# Editing a minibinder against an EfeO-type cupredoxin-like protein

The target, an EfeO-type cupredoxin-like domain-containing protein from Rhodospirillales: MRRLFLGGLAATLLLAFAPPSRGAEAPTVTVAIDNFTFEPAVLHVAPGTTVVWVNHDDIPHSVVLGAIGVHSRTLDTDGRFEHRFDKAGTFGYICGLHPHMKGQVVVEP

The starting binder, 80 residues long: SFEEFEKKYGEYFDNFIKFSKEDLETIVKSYEYIIKNPDKEIYRKFLKDYILYLEWLKKRYKGFSKKFENLIEKLKKILQ

Co-folded model of the target and the binder:
């Protein structure tokens, strides 16, 4: 029985890394695209985490996860892109419009 | 240099991205915004990289050559 985190997760510290819990809902973590930067630039998550990118800039951006062949459409202001990371590993990505904007998702076992 | 850009980014774009006309127009507009805001420090930090990327795009998308060349020229003036 994993009452685990039932009540405690109301506060959900989602911590600097999503805990590896598999409750009724998979964890979701947000990366902000703001001022030509991915924030946080390096994100640590558990396997099964869905990462959501949200563009807060007045300029369009995109997310290109080249090593796994995943890329978003162009994201206008408030545009969103989601990807679920099921395997442990380190996944670098760039903006396809401004390739010097770099980020990284670290999925810890 | 162009070779440096190709080494860092070429496989990303060659394997995963083909830009439509609409995408290229969006790229042009994003760099026009950068040019209109030349005092923003984050933009100044990457001016040389922007020029290299636009030179690379100019080679790949001949129908947008003049638009990219105009942007490159303006960015080079800011870089001075």
């Amino acid at each position: 029985m994993r009452r685990l985190f039932l009540g405690g997760l109301a506060a959900t510290l989602l911590l600097a890394f999503a805990p590896p819990s598999r409750g009724a809902e998979a964890p979701t973590v947000t990366v902000a695209i703001d001022n030509f930067t991915f924030e946080p630039a390096v994100l640590h998550v558990a396997p099964g985490t869905t990462v959501v990118w949200v563009n807060h800039d007045d300029i369009p951006h995109s997310v290109v996860l080249g090593a796994i062949g995943v890329h978003s459409r162009t994201l206008d202001t408030d545009g969103r892109f989601e990807h679920r990371f099921d395997k442990a590993g380190t996944f670098g990505y760039i903006c396809g419009l401004h390739p010097h904007m770099k980020g990284q998702v670290v999925v810890e076992p | 240099s162009f070779e440096e850009f190709e080494k860092k980014y070429g496989e990303y774009f060659d394997n995963f991205i083909k830009f439509s006309k609409e995408d290229l127009e969006t790229i042009v507009k994003s760099y026009e915004y950068i040019i209109k805001n030349p005092d923003k420090e984050i933009y100044r930090k990457f001016l040389k990289d922007y020029i290299l990327y636009l030179e690379w795009l100019k080679k790949r998308y001949k129908g947008f050559s003049k638009k990219f060349e105009n942007l490159i020229e303006k960015l080079k003036k800011i870089l001075q």

The site on the target was mostly loops, including Phe36, the stretch from Val64 to His71 and the run from Gly96 to His100. Strands contributed Gly92, Tyr93, Ile94 and Lys102. Every structure and binding effect described here was computed, not measured. Each mutant of the binder was compared with the parent sequence, meaning the best design up to that point.

## The binder's first loop and its neighbors

We begin with lysine 18 to tyrosine. Of the two, parent and mutant, the mutant was the better predicted binder. The lysine had no steady contact, and the tyrosine only grazed the target's His71, which hardly explained the gain. The edit entered the parent sequence.

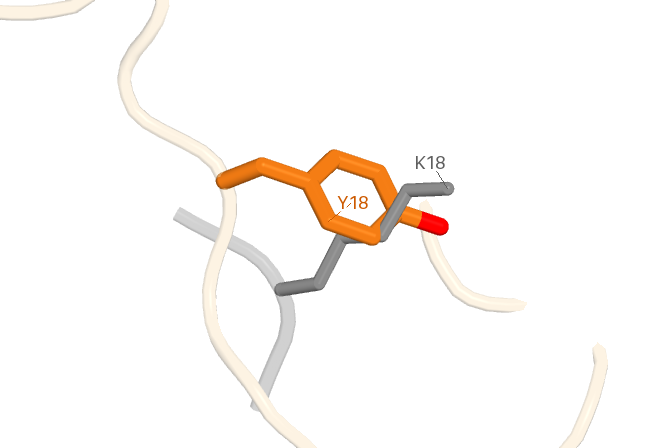
Lysine 18 to tyrosine, with no target residue near enough to draw; in all close-ups, old side chains are gray, new ones orange and target residues blue. Throughout, dashed lines are the polar contacts of just the one model drawn; some don't hold up in repeat predictions, and the text doesn't count them.

Next came tyrosine 12 to phenylalanine, phenylalanine 13 to methionine and phenylalanine 46 to asparagine. This mutant was predicted to bind far more loosely, and it had no reliable pose. In the parent, Tyr12 lay across the target's Gly92, Tyr93, Ile94 and Lys102, Phe13 against Ile94, and Phe46 against His100. With all these rings altered together, no single edit could be blamed.

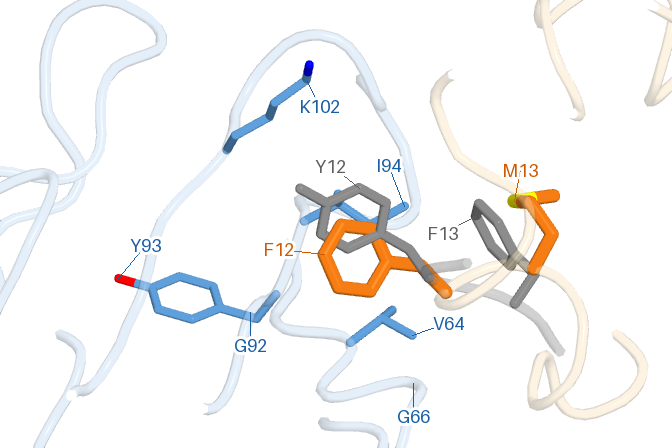
Tyrosine 12 to phenylalanine and phenylalanine 13 to methionine, with the target's Val64, Gly66, Ile94 and Lys102.

Isoleucine 17 to tryptophan, tyrosine 31 to tryptophan and tyrosine 43 to lysine together lowered predicted binding sharply, leaving the placement uncertain. Ile17 had nestled among the target's Val64, Gly66, Gly69, Val70 and His71, where tryptophan may have been too bulky. But the edits also removed Tyr31, hydrogen-bonded to the target's Leu97 backbone, and Tyr43, which covered its Phe36 and Ile59.

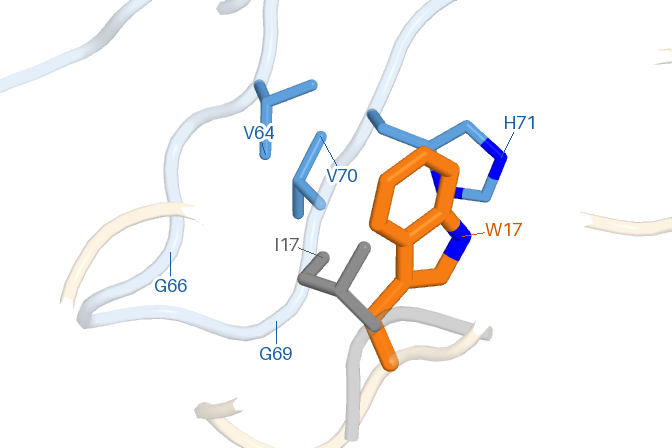
Isoleucine 17 to tryptophan, laid onto the parent's pose beside the target's Val64, Gly66, Gly69, Val70 and His71.

## Around the target's His100, Lys102 and Phe36

The computed effect of lysine 40 to tyrosine with tyrosine 50 to threonine was unfavorable. Position 40, in a binder loop, went from brushing the target's Asp58 to hydrogen-bonding with it and packing against Phe36 and Ile59. Position 50, in the third helix, lost its packing against the target's His98 and His100 and its hydrogen bond to His100. Threonine was probably too short to reach, and that loss may have outweighed the new contacts.

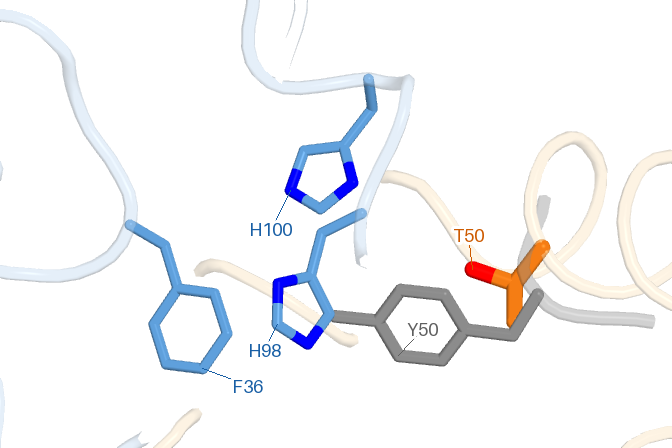
Tyrosine 50 to threonine, with the target's Phe36, His98 and His100.

For lysine 8 to tyrosine, in the first helix, the predicted verdict was neutral. A glancing contact with the target's Lys102 gave way to an equally faint one with Ile94, so the ring found little to hold. The parent sequence stayed.

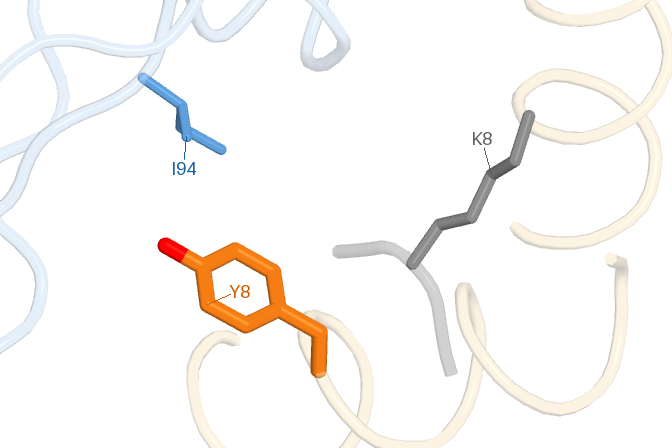
Lysine 8 to tyrosine near the target's Ile94, with the parent laid onto the mutant's pose.

Under isoleucine 42 to leucine, modelled binding was essentially unaffected, and the edit was not kept. Both side chains packed from the third helix against the target's Phe36, which apparently accepted either hydrophobic shape.

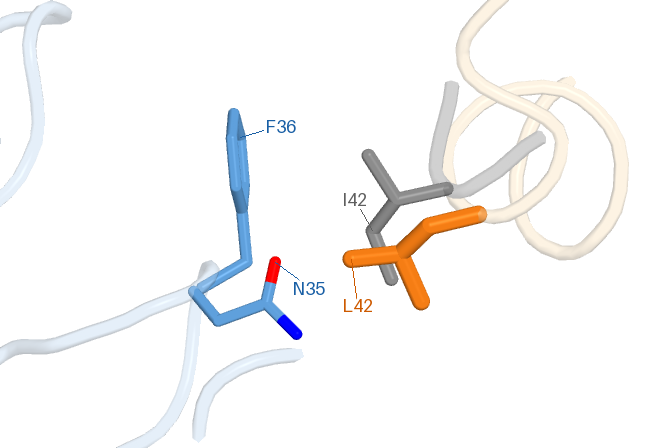
Isoleucine 42 to leucine, with the target's Asn35 and Phe36.

## The target's loop from Gly96 to Pro99

Between the parent and the tyrosine 53 to serine mutant, the parent was by far the better predicted binder. From the third helix, Tyr53 had packed against the target's Gly96, Leu97 and Pro99 and hydrogen-bonded to the Gly96 backbone. With serine, no dependable pose emerged. Serine retained a hydroxyl, so the ring's surface and reach were probably what mattered.

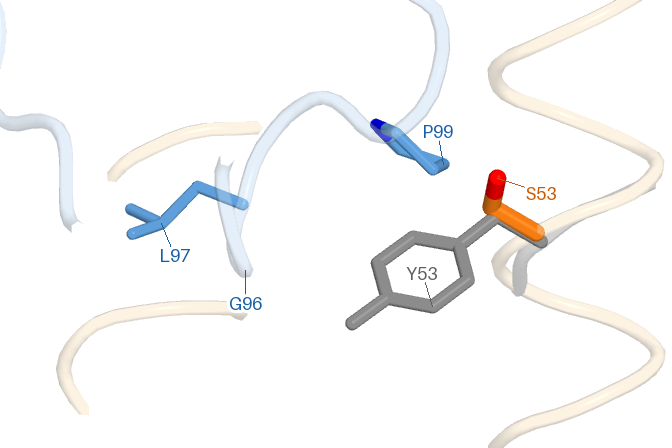
Tyrosine 53 to serine, laid onto the parent's pose beside the target's Gly96, Leu97 and Pro99.

Then came phenylalanine 5 to tyrosine, phenylalanine 46 to methionine and tyrosine 53 to lysine. Predicted binding was much looser, with no settled pose. Phe5 had rested on the target's Pro99, and Phe46 on its His100. Lysine offered length at position 53 but no flat ring, which fitted the serine result, though the other edits may have contributed.

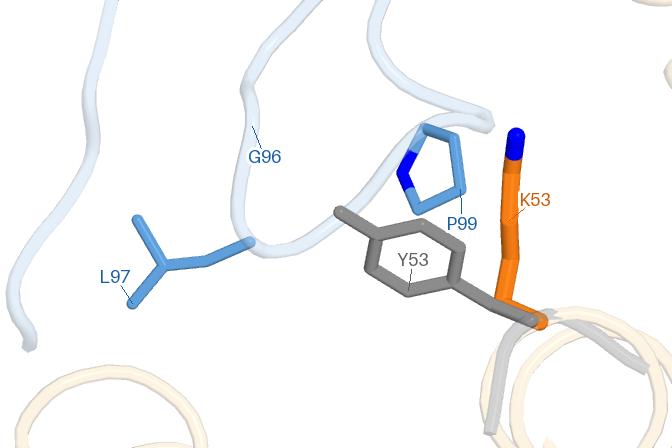
Tyrosine 53 to lysine, laid onto the parent's pose beside the target's Gly96, Leu97 and Pro99.

## The first helix and the surrounding contacts

Lysine 8 to tyrosine, tyrosine 9 to isoleucine and phenylalanine 16 to leucine raised predicted binding greatly. Tyr8 now hydrogen-bonded to the target's Pro99 backbone and packed against Lys102. Position 9 kept its contact with Pro99 but gave up His100 and Lys102, while position 16 had no steady contact before or after. Tyr8 alone had been neutral, so the gain needed at least one of the other edits; perhaps the smaller Ile9 made room for the new ring. All three joined the parent sequence.

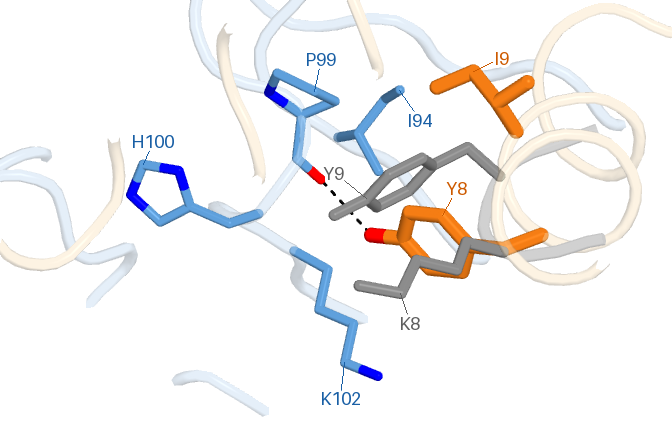
Tyrosine 9 to isoleucine and lysine 8 to tyrosine, with the target's Ile94, Pro99, His100 and Lys102.

The computed effect of phenylalanine 5 to lysine, asparagine 15 to lysine and tyrosine 43 to arginine was strongly unfavorable, and the mutant could not be placed with confidence. Positive charges replaced rings that had covered the target's Pro99, Phe36 and Ile59, plausibly a poor match for those nonpolar surfaces. The binder also lost Asn15, which had hydrogen-bonded to the target's backbone at Gly66 and Ala67.

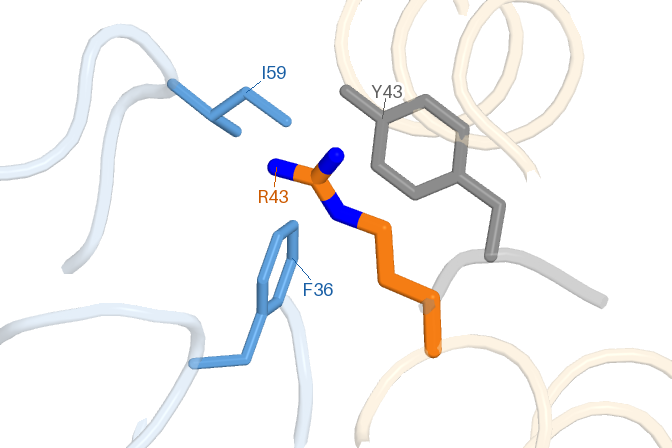
Tyrosine 43 to arginine, with the target's Phe36 and Ile59.

On tyrosine 8 to isoleucine, tyrosine 12 to proline and asparagine 15 to aspartate, the predicted verdict was heavily unfavorable. The pose shifted. Ile8 lacked the hydrogen bond to the target's Pro99 and moved onto the strand surface that Tyr12 had covered, while Pro12 and Asp15 made no steady contact. Proline may have distorted the helix, and aspartate cannot donate hydrogen bonds as asparagine does. A new salt bridge from binder Glu4 to target Lys102 did not compensate.

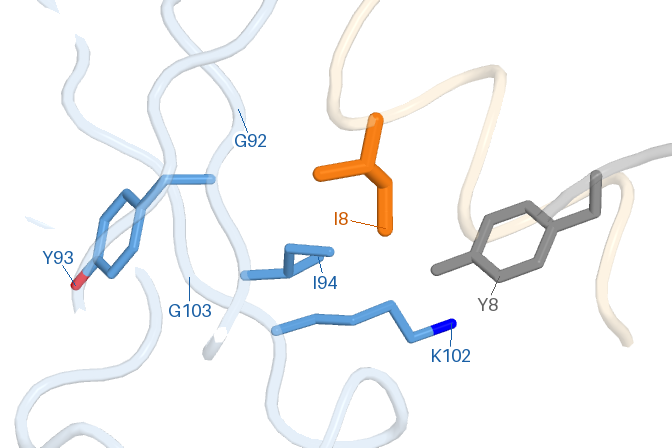
Tyrosine 8 to isoleucine, with the parent laid onto the mutant's pose near the target's Gly92, Tyr93, Ile94 and Lys102.

Under phenylalanine 13 to leucine, isoleucine 27 to asparagine and phenylalanine 46 to leucine, modelled binding was far worse, with no trustworthy pose. Phe13 had packed against the target's Val64 and Ile94, and Phe46 against His100, where leucine may have covered too little. Ile27 only skimmed the target's Gly96 and Leu97, but a polar replacement could have disturbed the binder's own packing.

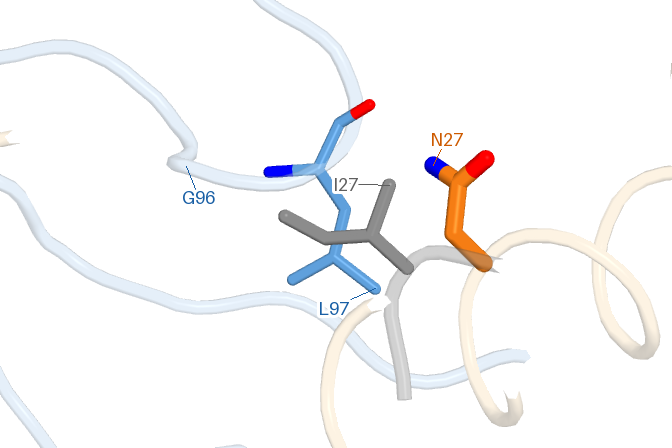
Isoleucine 27 to asparagine, laid onto the parent's pose beside the target's Gly96 and Leu97.

Tyrosine 12 to methionine left the parent as the better predicted binder of the two. The methionine abandoned the target's Gly92, Tyr93 and Ile94 for Gly66, and the binder's Tyr8 lost its hydrogen bond to the target's Pro99. This isolated edit suggested that the strand surface suited tyrosine better than a flexible chain.

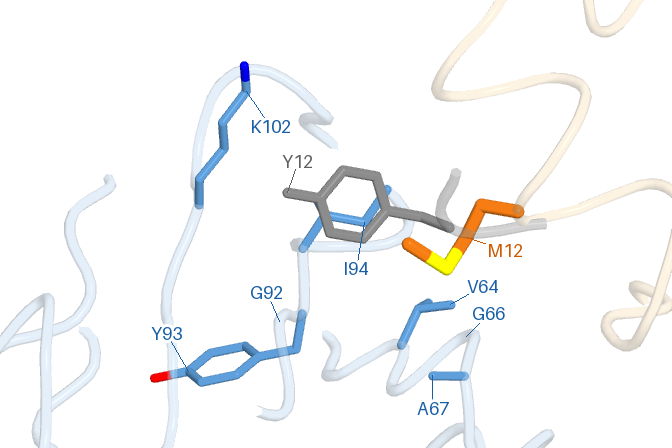
Tyrosine 12 to methionine, with the target's Gly66, Gly92, Tyr93 and Ile94.

## Near the target's Pro99, His71 and Ile59

With tyrosine 8 to tryptophan and phenylalanine 19 to tryptophan, the mutant was expected to bind more loosely. Trp8 packed against the target's Pro99 and Lys102 without the backbone hydrogen bond. Trp19 kept the target's His71 and Gly96 but lost Val64. The binder's Phe5 also slipped off the target's Pro99, so the larger rings may have unsettled the fit.

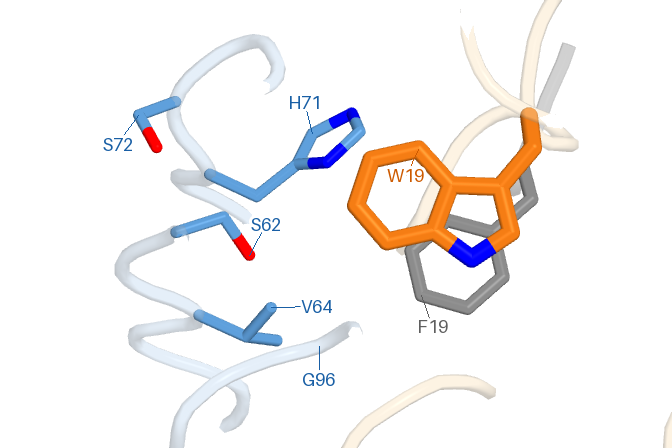
Phenylalanine 19 to tryptophan, with the target's Val64, His71 and Gly96.

Glutamate 11 to lysine with tyrosine 33 to glutamate raised predicted binding. Position 11 had no steady contact either way, and position 33, in the second helix, lost its packing against the target's Ile59, so neither explained the gain directly. Elsewhere, binder Tyr18 gained a backbone hydrogen bond to target His71, and binder Tyr50 reached target Pro99, although other contacts fell away. Both edits passed into the parent sequence.

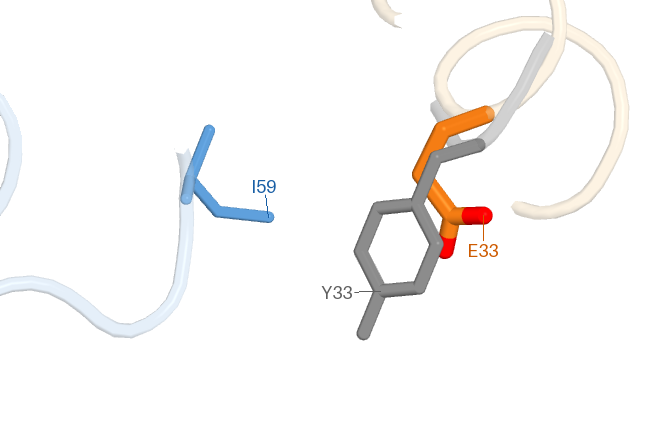
Tyrosine 33 to glutamate, with the target's Ile59.

The computed effect of tyrosine 8 to tryptophan on its own was neutral, and the parent was retained. Packing against the target's Pro99 and Lys102 replaced the hydrogen bond to the Pro99 backbone, apparently an even trade. That cast suspicion on Trp19 in the earlier pair, although the parent had changed in between.

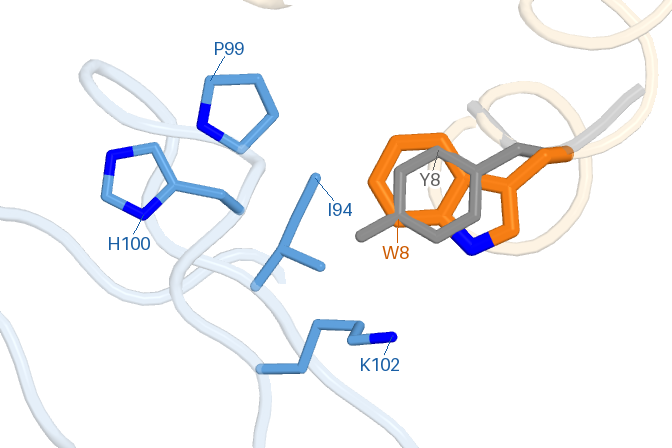
Tyrosine 8 to tryptophan, with the target's Ile94, Pro99, His100 and Lys102.

## What this target wants

The best design carried Tyr8, Ile9, Lys11, Leu16, Tyr18 and Glu33. It had a confidently modelled interface and was predicted to bind far better than the start.

Its sequence: SFEEFEKYIGKYFDNLIYFSKEDLETIVKSYEEIIKNPDKEIYRKFLKDYILYLEWLKKRYKGFSKKFENLIEKLKKILQ

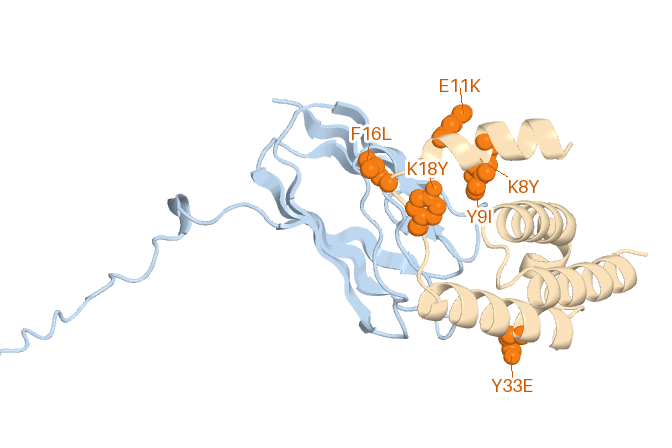
The final complex, with the target pale blue, the binder pale orange and side chains that differ from the start as orange spheres.

The predictions favored aromatic rings around the target's loop from Gly96 to His100. The clearest evidence was for binder Tyr53, against target Gly96 and Pro99, and for binder Tyr12, on the neighboring strand. Grouped edits gave less direct support to Tyr50 and Phe46 at the target's His100, Phe5 at its Pro99 and Tyr31 at its Leu97 backbone.

With the same caveat, they favored keeping the binder's Phe13, Ile17 and Phe19 around the target's Val64, Asn15 beside its Gly66, and Tyr43 on its Phe36. Binder position 42 accepted isoleucine or leucine, and position 8 accepted tyrosine or tryptophan alongside Ile9 and Leu16.

The predictions argued against replacing the central rings with short, flexible or charged side chains, and more tentatively against proline in the first helix or tryptophan at binder positions 17 and 19.